Mutating a nanobody against a Rhizobiaceae DUF3563 domain-containing protein

The surface this nanobody covers on its target, a DUF3563 domain-containing protein from Rhizobiaceae, is helical, with a hydrophobic patch bordered by charged side chains. All structures and mutation effects described here are computed rather than measured.

Target sequence: MSVLRQYERLSAIRDVLQGKLELYEARDCFGIDDFEDGTTNELRDRIAELSDEITNLKQRRERYENW

Starting nanobody sequence: QVQLQESGGGLVMTGGSLRLSCAVSGRTDSIEIMAWFRQAPGKEREFVSGMDWDSGSPYSADSVKDRFTISRDKTKNTVYLQMNSLKPEDTAVYYCAALVYPDGSSSSPDDEELYWGQGTQVTVSS

Predicted complex (target, then binder):
Amino acid sequence: MSVLRQYERLSAIRDVLQGKLELYEARDCFGIDDFEDGTTNELRDRIAELSDEITNLKQRRERYENW
Amino acid sequence: QVQLQESGGGLVMTGGSLRLSCAVSGRTDSIEIMAWFRQAPGKEREFVSGMDWDSGSPYSADSVKDRFTISRDKTKNTVYLQMNSLKPEDTAVYYCAALVYPDGSSSSPDDEELYWGQGTQVTVSS
């Protein structure tokens, strides 16, 4: 699996989770239950971890290109 | 592991409707989220709609949220995308995707698995 394919794969996962997070945050803006048992915070954490790994893959792709 | 097969694509006029289907097989009890993506020629693959598999809660990208609806029939292990008010810019290959829970031995985000179908072409003509 190339670094590019892994980058695209993780980016797609992040997009899926980001959409769900936006749904939960939109439900919160008018007093609707905004935190079902910590799920929203867990989702933010997963997205942050993905963003970090996506950044690492960008840096690895640049080094692979200079290979 | 998880196998996905899309169907229902085709040619439709602007303003028309299509319903895409995604038959899901394999280890369906490990699915976290079902989603639809699309890829137009010369563009990167983009998220369209998603559904939390356990709760059935749907969501869609802003560009399509009032026109496209994701749904499912859990007894048939089938996910649908109802596409209404279609526009030429909706022309793309549409992919069904399954996000699968990570193995219990890992919590890293890069251990999550995303499975893809082969895609179904949707063409919207003016």

Numbering is sequential along each chain and follows no antibody scheme. At the start, binder Ile33, Phe37, Phe47, Leu99, Leu114 and Trp116 cover the patch formed by target Ala12, Ile13, Val16 and Leu17. The nanobody's three binding loops, CDR1 to CDR3, also form salt bridges with target Lys20 and Arg46.

1. The first design mutates aspartate 52 to glutamate and proline 58 to alanine, and predicted binding improves. In CDR2, Glu52 keeps the salt bridge to target Lys20 and, presumably through its longer reach, adds packing against Lys20 and Tyr24 and a hydrogen bond to Tyr24. Position 58 only grazes target Leu23 either way, although its contribution cannot be separated. Both mutations enter the running best.

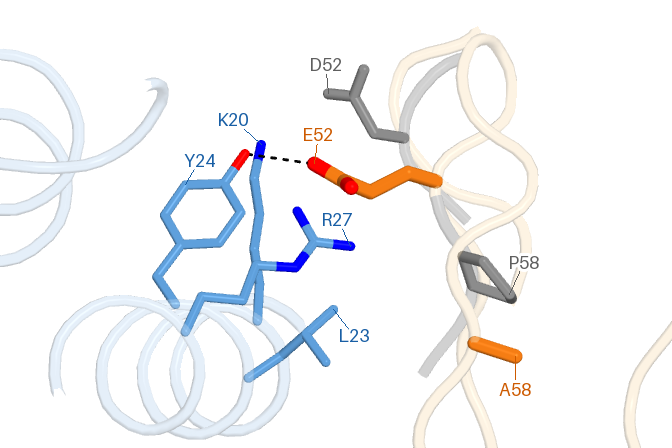
Aspartate 52 to glutamate and proline 58 to alanine, with old side chains gray, new ones orange, and target Lys20, Leu23 and Tyr24 blue. Each close-up shows one of several predicted models, with close polar atoms joined by dashes; only those that persist from model to model count as bonds in the text.

2. If serine 57 to glycine and aspartate 110 to asparagine are introduced, the prediction is essentially no change. CDR2 loses a hydrogen bond to target Arg27. In CDR3, Asn110 gives up a salt bridge to target Arg9 but removes a like charge near Glu53, so losses and gains may cancel. Neither mutation is kept.

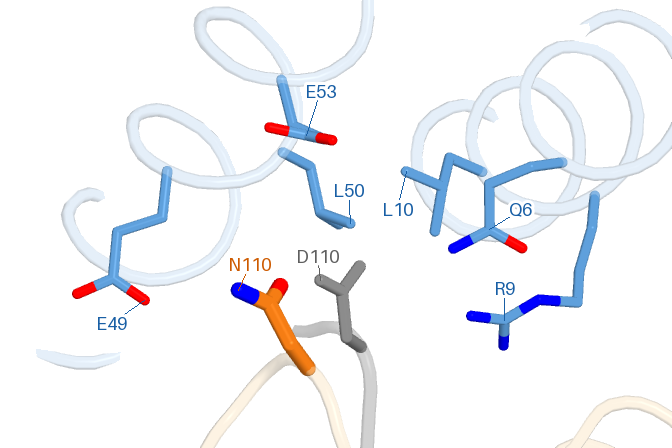
Aspartate 110 to asparagine, with target Arg9, Glu49 and Glu53.

3. Set against the running best, the design with alanine 35 to valine and serine 108 to threonine is predicted to bind far worse. Val35 in CDR1 presses against target Val16, which alanine only brushes, while Thr108 loses a faint contact with target Glu49, as Pro109 of the binder loses its packing there. Crowding by either branched side chain could be responsible.

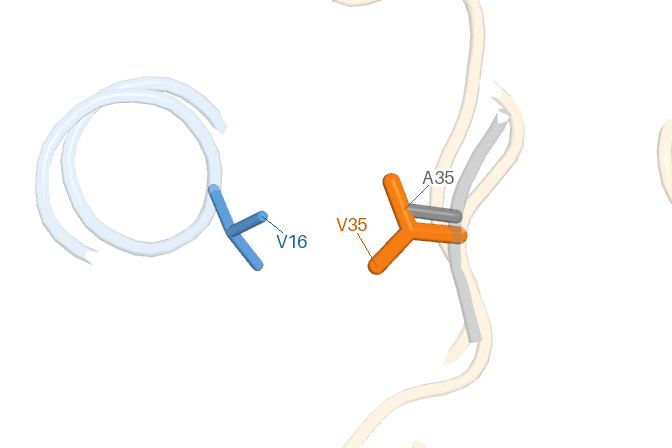
Alanine 35 to valine, with target Val16.

4. Here the mutations are glutamate 52 to glutamine and tyrosine 59 to aspartate, and predicted binding worsens greatly. No reliable pose emerges, so the new contacts are unknown. The design removes both the charge that pairs with target Lys20 and the CDR2 tyrosine that lies against target Gly19 and Lys20 and hydrogen-bonds to the Val16 backbone.

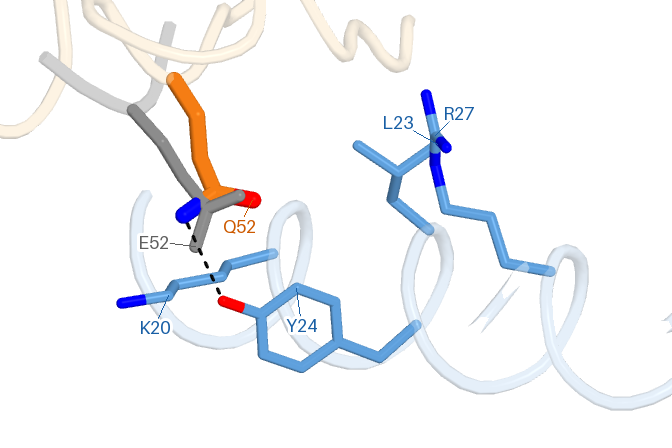
Glutamate 52 to glutamine, with target Lys20 and Tyr24.

5. If leucine 99 to lysine and leucine 114 to phenylalanine are introduced in CDR3, the computed result is severe impairment. Lys99 largely loses leucine's packing against target Ile13 and Leu17, whereas Phe114 keeps target Ala12 and Ile13 and adds Val16. Binder Glu32 also loses its salt bridge to target Arg46. A charge on the hydrophobic patch is probably costly, although the larger ring may contribute.

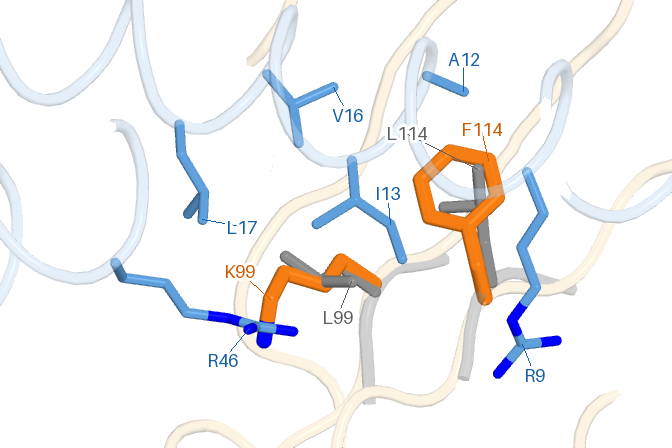
Leucine 99 to lysine and leucine 114 to phenylalanine, with target Ala12, Ile13, Val16 and Leu17.

6. Compared with the running best, the design with glutamate 32 to aspartate and aspartate 110 to asparagine has superior predicted binding. In CDR1, Glu32 pairs with target Lys20 and Arg46, but the shorter Asp32 pairs only with Lys20, which loses its bridge to binder Glu52. Neutral Asn110 leaves target Arg9 and Glu53 and makes a backbone hydrogen bond with Arg46. Binder Pro109 shifts from target Glu49 and Leu50 to Glu42 and Leu43, suggesting that CDR3 settles into a better position. Asn110 brings no gain alongside Gly57 in design 2, and neither mutation is tested alone. Both are carried forward.

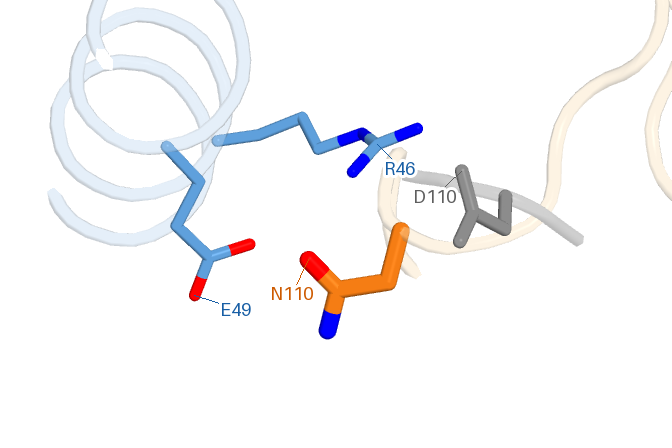
Aspartate 110 to asparagine, with target Arg46 and Glu49 and the old binder superimposed on the new pose.

7. This design mutates aspartate 32 to alanine and tyrosine 59 to methionine, and modelled binding falls sharply. Ala32 cannot form the salt bridge to target Lys20. Met59 still rests against target Gly19 and Lys20 but lacks the hydroxyl that reaches the Val16 backbone. Binder Pro109 also loses packing, and new contacts from binder Glu112 to target Ile13 and Arg46 apparently do not compensate.

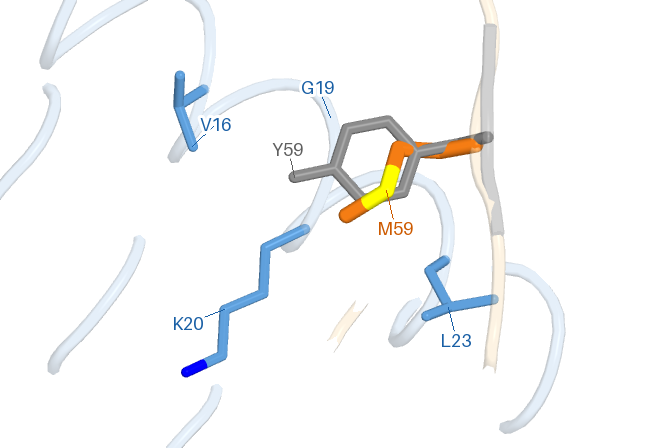
Tyrosine 59 to methionine, with target Val16, Gly19 and Lys20.

8. If alanine 58 to lysine and leucine 114 to tyrosine are introduced, a large impairment is predicted. The binder cannot be placed with confidence, so contacts offer no explanation. Ala58 scarcely meets target Leu23, while Leu114 sits against target Ala12 and Ile13, where a larger, more polar ring may fit poorly.

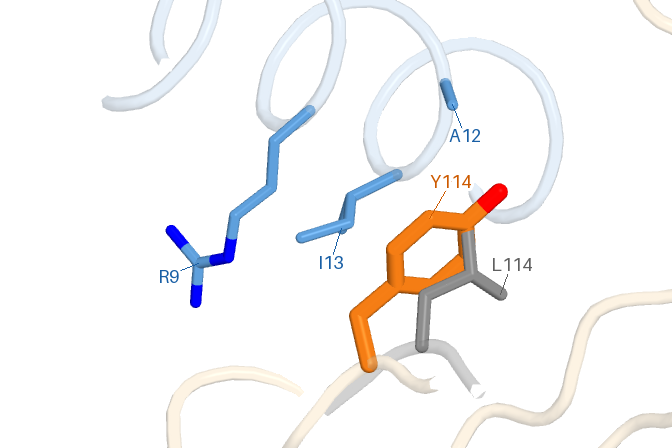
Leucine 114 to tyrosine, with target Arg9, Ala12 and Ile13.

9. Against the running best, the design with tyrosine 59 to tryptophan and asparagine 110 to glycine has inferior predicted binding. Trp59 spreads across target Val16, Gly19, Lys20 and Leu23 but loses tyrosine's hydrogen bond, and Gly110 loses the backbone bond with target Arg46. Broader packing seems not to repay these losses, and glycine may loosen CDR3.

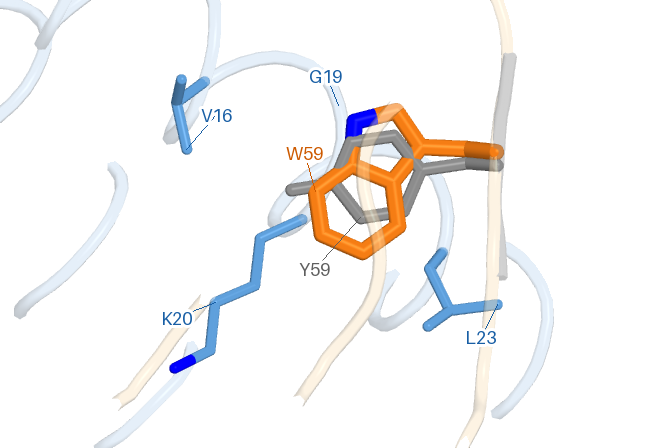
Tyrosine 59 to tryptophan, with target Val16, Gly19, Lys20 and Leu23.

10. The mutations here are asparagine 110 to leucine and leucine 114 to tryptophan, and computed binding becomes much worse. With no dependable pose, the cause is uncertain. Leucine puts a nonpolar group at a position that bonds with target Arg46, and tryptophan may be too bulky for the site on target Ala12 and Ile13.

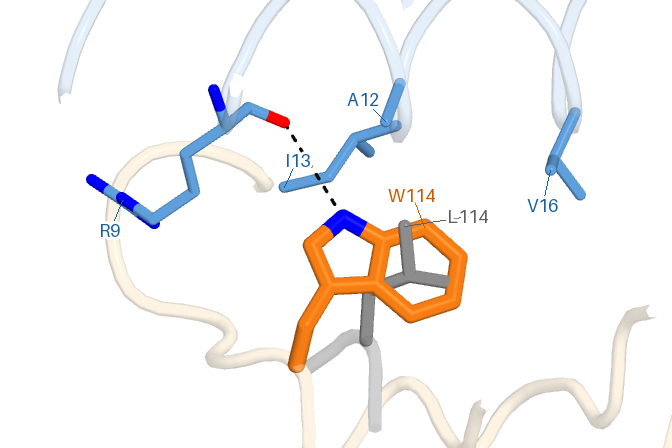
Leucine 114 to tryptophan, with target Ala12, Ile13 and Val16.

11. If isoleucine 33 to methionine and tyrosine 59 to glutamine are introduced, binding is expected to stay about the same. Met33 in CDR1 preserves the packing against target Val16 and Lys20. Gln59 trades tyrosine's contacts for a hydrogen bond to target Glu22 and packing against Leu23, apparently a fair exchange in this pairing. The running best is unchanged.

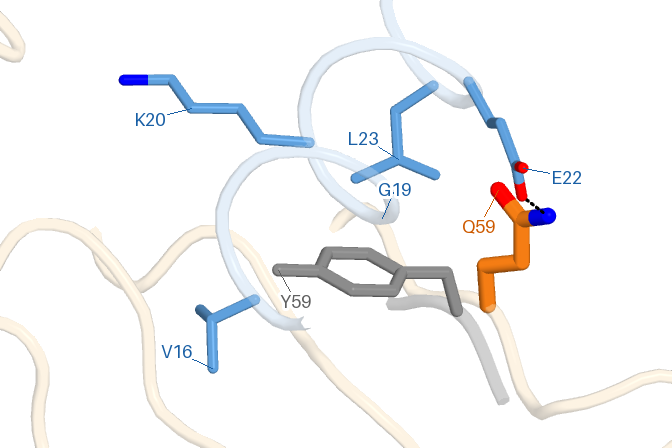
Tyrosine 59 to glutamine, with target Val16, Glu22 and Leu23.

12. This design mutates tyrosine 59 to serine and asparagine 110 to aspartate, and predicted binding worsens. Like glutamine, Ser59 bonds to target Glu22 instead of Val16, so that bond does not ensure an even trade. Asp110 keeps the backbone bond with target Arg46 but brings a negative charge near Glu49, a likely repulsion. Binder Glu52 also loses its packing against target Tyr24.

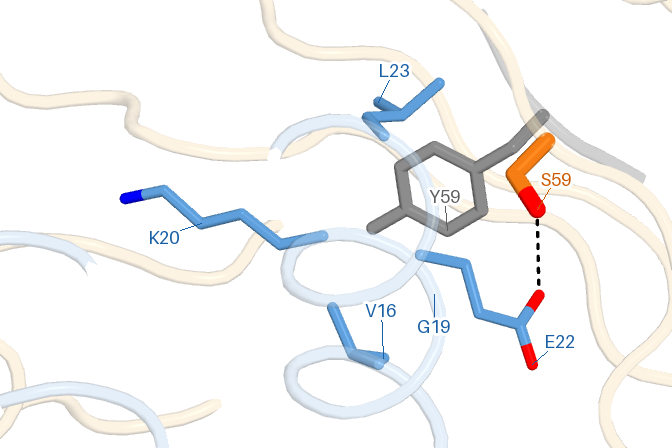
Tyrosine 59 to serine, with target Gly19, Glu22 and Leu23.

13. If leucine 99 to isoleucine and glutamate 112 to leucine are introduced in CDR3, the prediction is impairment. Ile99 retains target Ile13 and Val16 but loses Leu17, perhaps because it branches closer to the backbone. Leu112 replaces glutamate's marginal contacts with packing against target Ile13 and a backbone hydrogen bond with Arg9. Meanwhile, target Lys20 regains its bridge to binder Glu52 but loses binder Asp32 and Ile33.

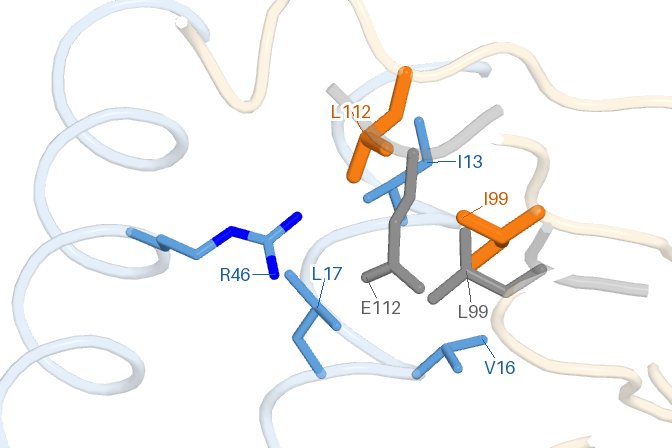
Leucine 99 to isoleucine and glutamate 112 to leucine, with target Ile13, Val16 and Leu17.

14. Set beside the running best, the design with aspartate 32 to asparagine and tyrosine 59 to phenylalanine is predicted to bind less well. Asn32 loses the salt bridge to target Lys20, which pairs with binder Glu52 instead. Phe59 keeps the ring packing but cannot hydrogen-bond to target Val16. Both mutations roughly preserve shape, suggesting that the charge, the hydroxyl or both matter.

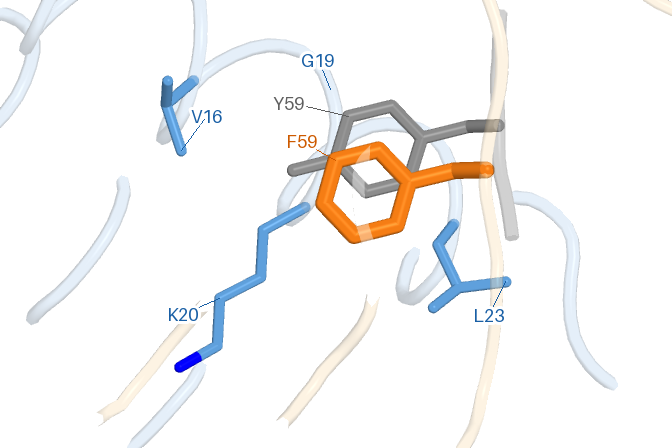
Tyrosine 59 to phenylalanine, with target Val16, Gly19 and Lys20.

15. Here the mutations are glutamate 112 to glutamine and leucine 114 to phenylalanine, and modelled binding weakens. Gln112 gains hydrogen bonds with target Arg9 and Arg46, and Phe114 covers target Ala12 and Ile13 as leucine does. These contacts do not explain the decline, although binder Pro109's departure from target Glu42 and Leu43 might.

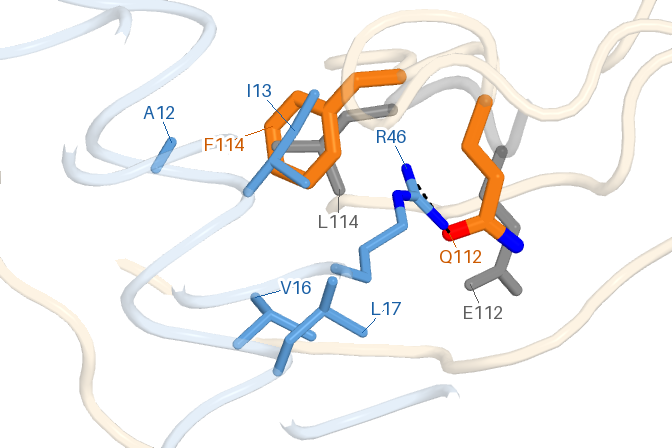
Glutamate 112 to glutamine and leucine 114 to phenylalanine, with target Ala12, Ile13 and Arg46.

16. If serine 57 to valine and tyrosine 59 to valine are introduced, the predicted impairment is large. Both valines contact target Leu23, but the hydrogen bonds to target Arg27 and the Val16 backbone disappear, as does binder Glu52's packing against target Tyr24. Nonpolar contact alone seems a poor substitute along this polar rim.

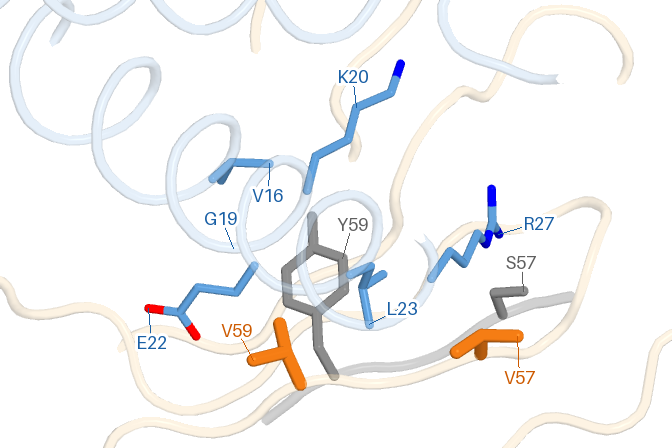
Serine 57 to valine and tyrosine 59 to valine, with target Val16, Leu23 and Arg27.

The overall best is design 6, which carries Asp32, Glu52, Ala58 and Asn110. It is predicted to bind far better than the starting nanobody, with moderate confidence in the modelled interface.

Final sequence: QVQLQESGGGLVMTGGSLRLSCAVSGRTDSIDIMAWFRQAPGKEREFVSGMEWDSGSAYSADSVKDRFTISRDKTKNTVYLQMNSLKPEDTAVYYCAALVYPDGSSSSPNDEELYWGQGTQVTVSS

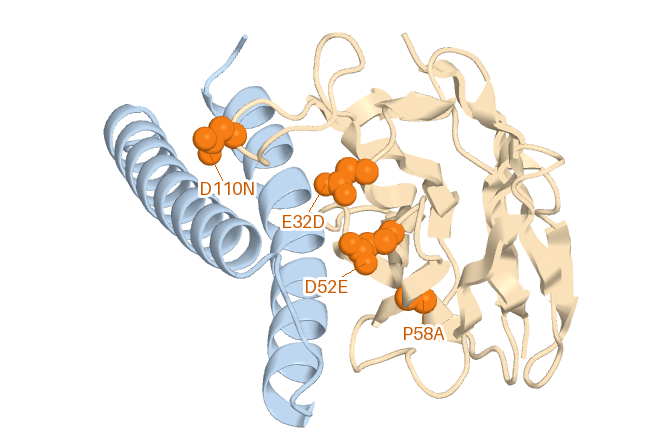
The final complex, with the target pale blue, the binder pale orange and side chains that differ from the start as orange spheres.

The predictions favor a hydrophobic core in which binder Ile33, Phe37, Phe47, Leu99, Leu114 and Trp116 cover target Ala12, Ile13, Val16 and Leu17, with binder Pro109 extending the contact to target Glu42, Leu43 and Arg46. Around it they favor polar side chains: an acidic Asp32 for target Lys20, the long Glu52 for target Tyr24, the Ser57 hydroxyl for target Arg27, and a neutral Asn110 beside target Arg46. Binder Tyr59 supplies both packing and a hydrogen bond to the target backbone, and among its replacements only glutamine, paired with Met33, holds level.

Because the mutations come in pairs, individual preferences remain inferences. The predictions weigh against aromatic residues at binder position 114, lysine or isoleucine at 99, loss of the charge at 32, added branching at 35 and 108 together, and nonpolar replacements that give up the CDR2 hydrogen bonds.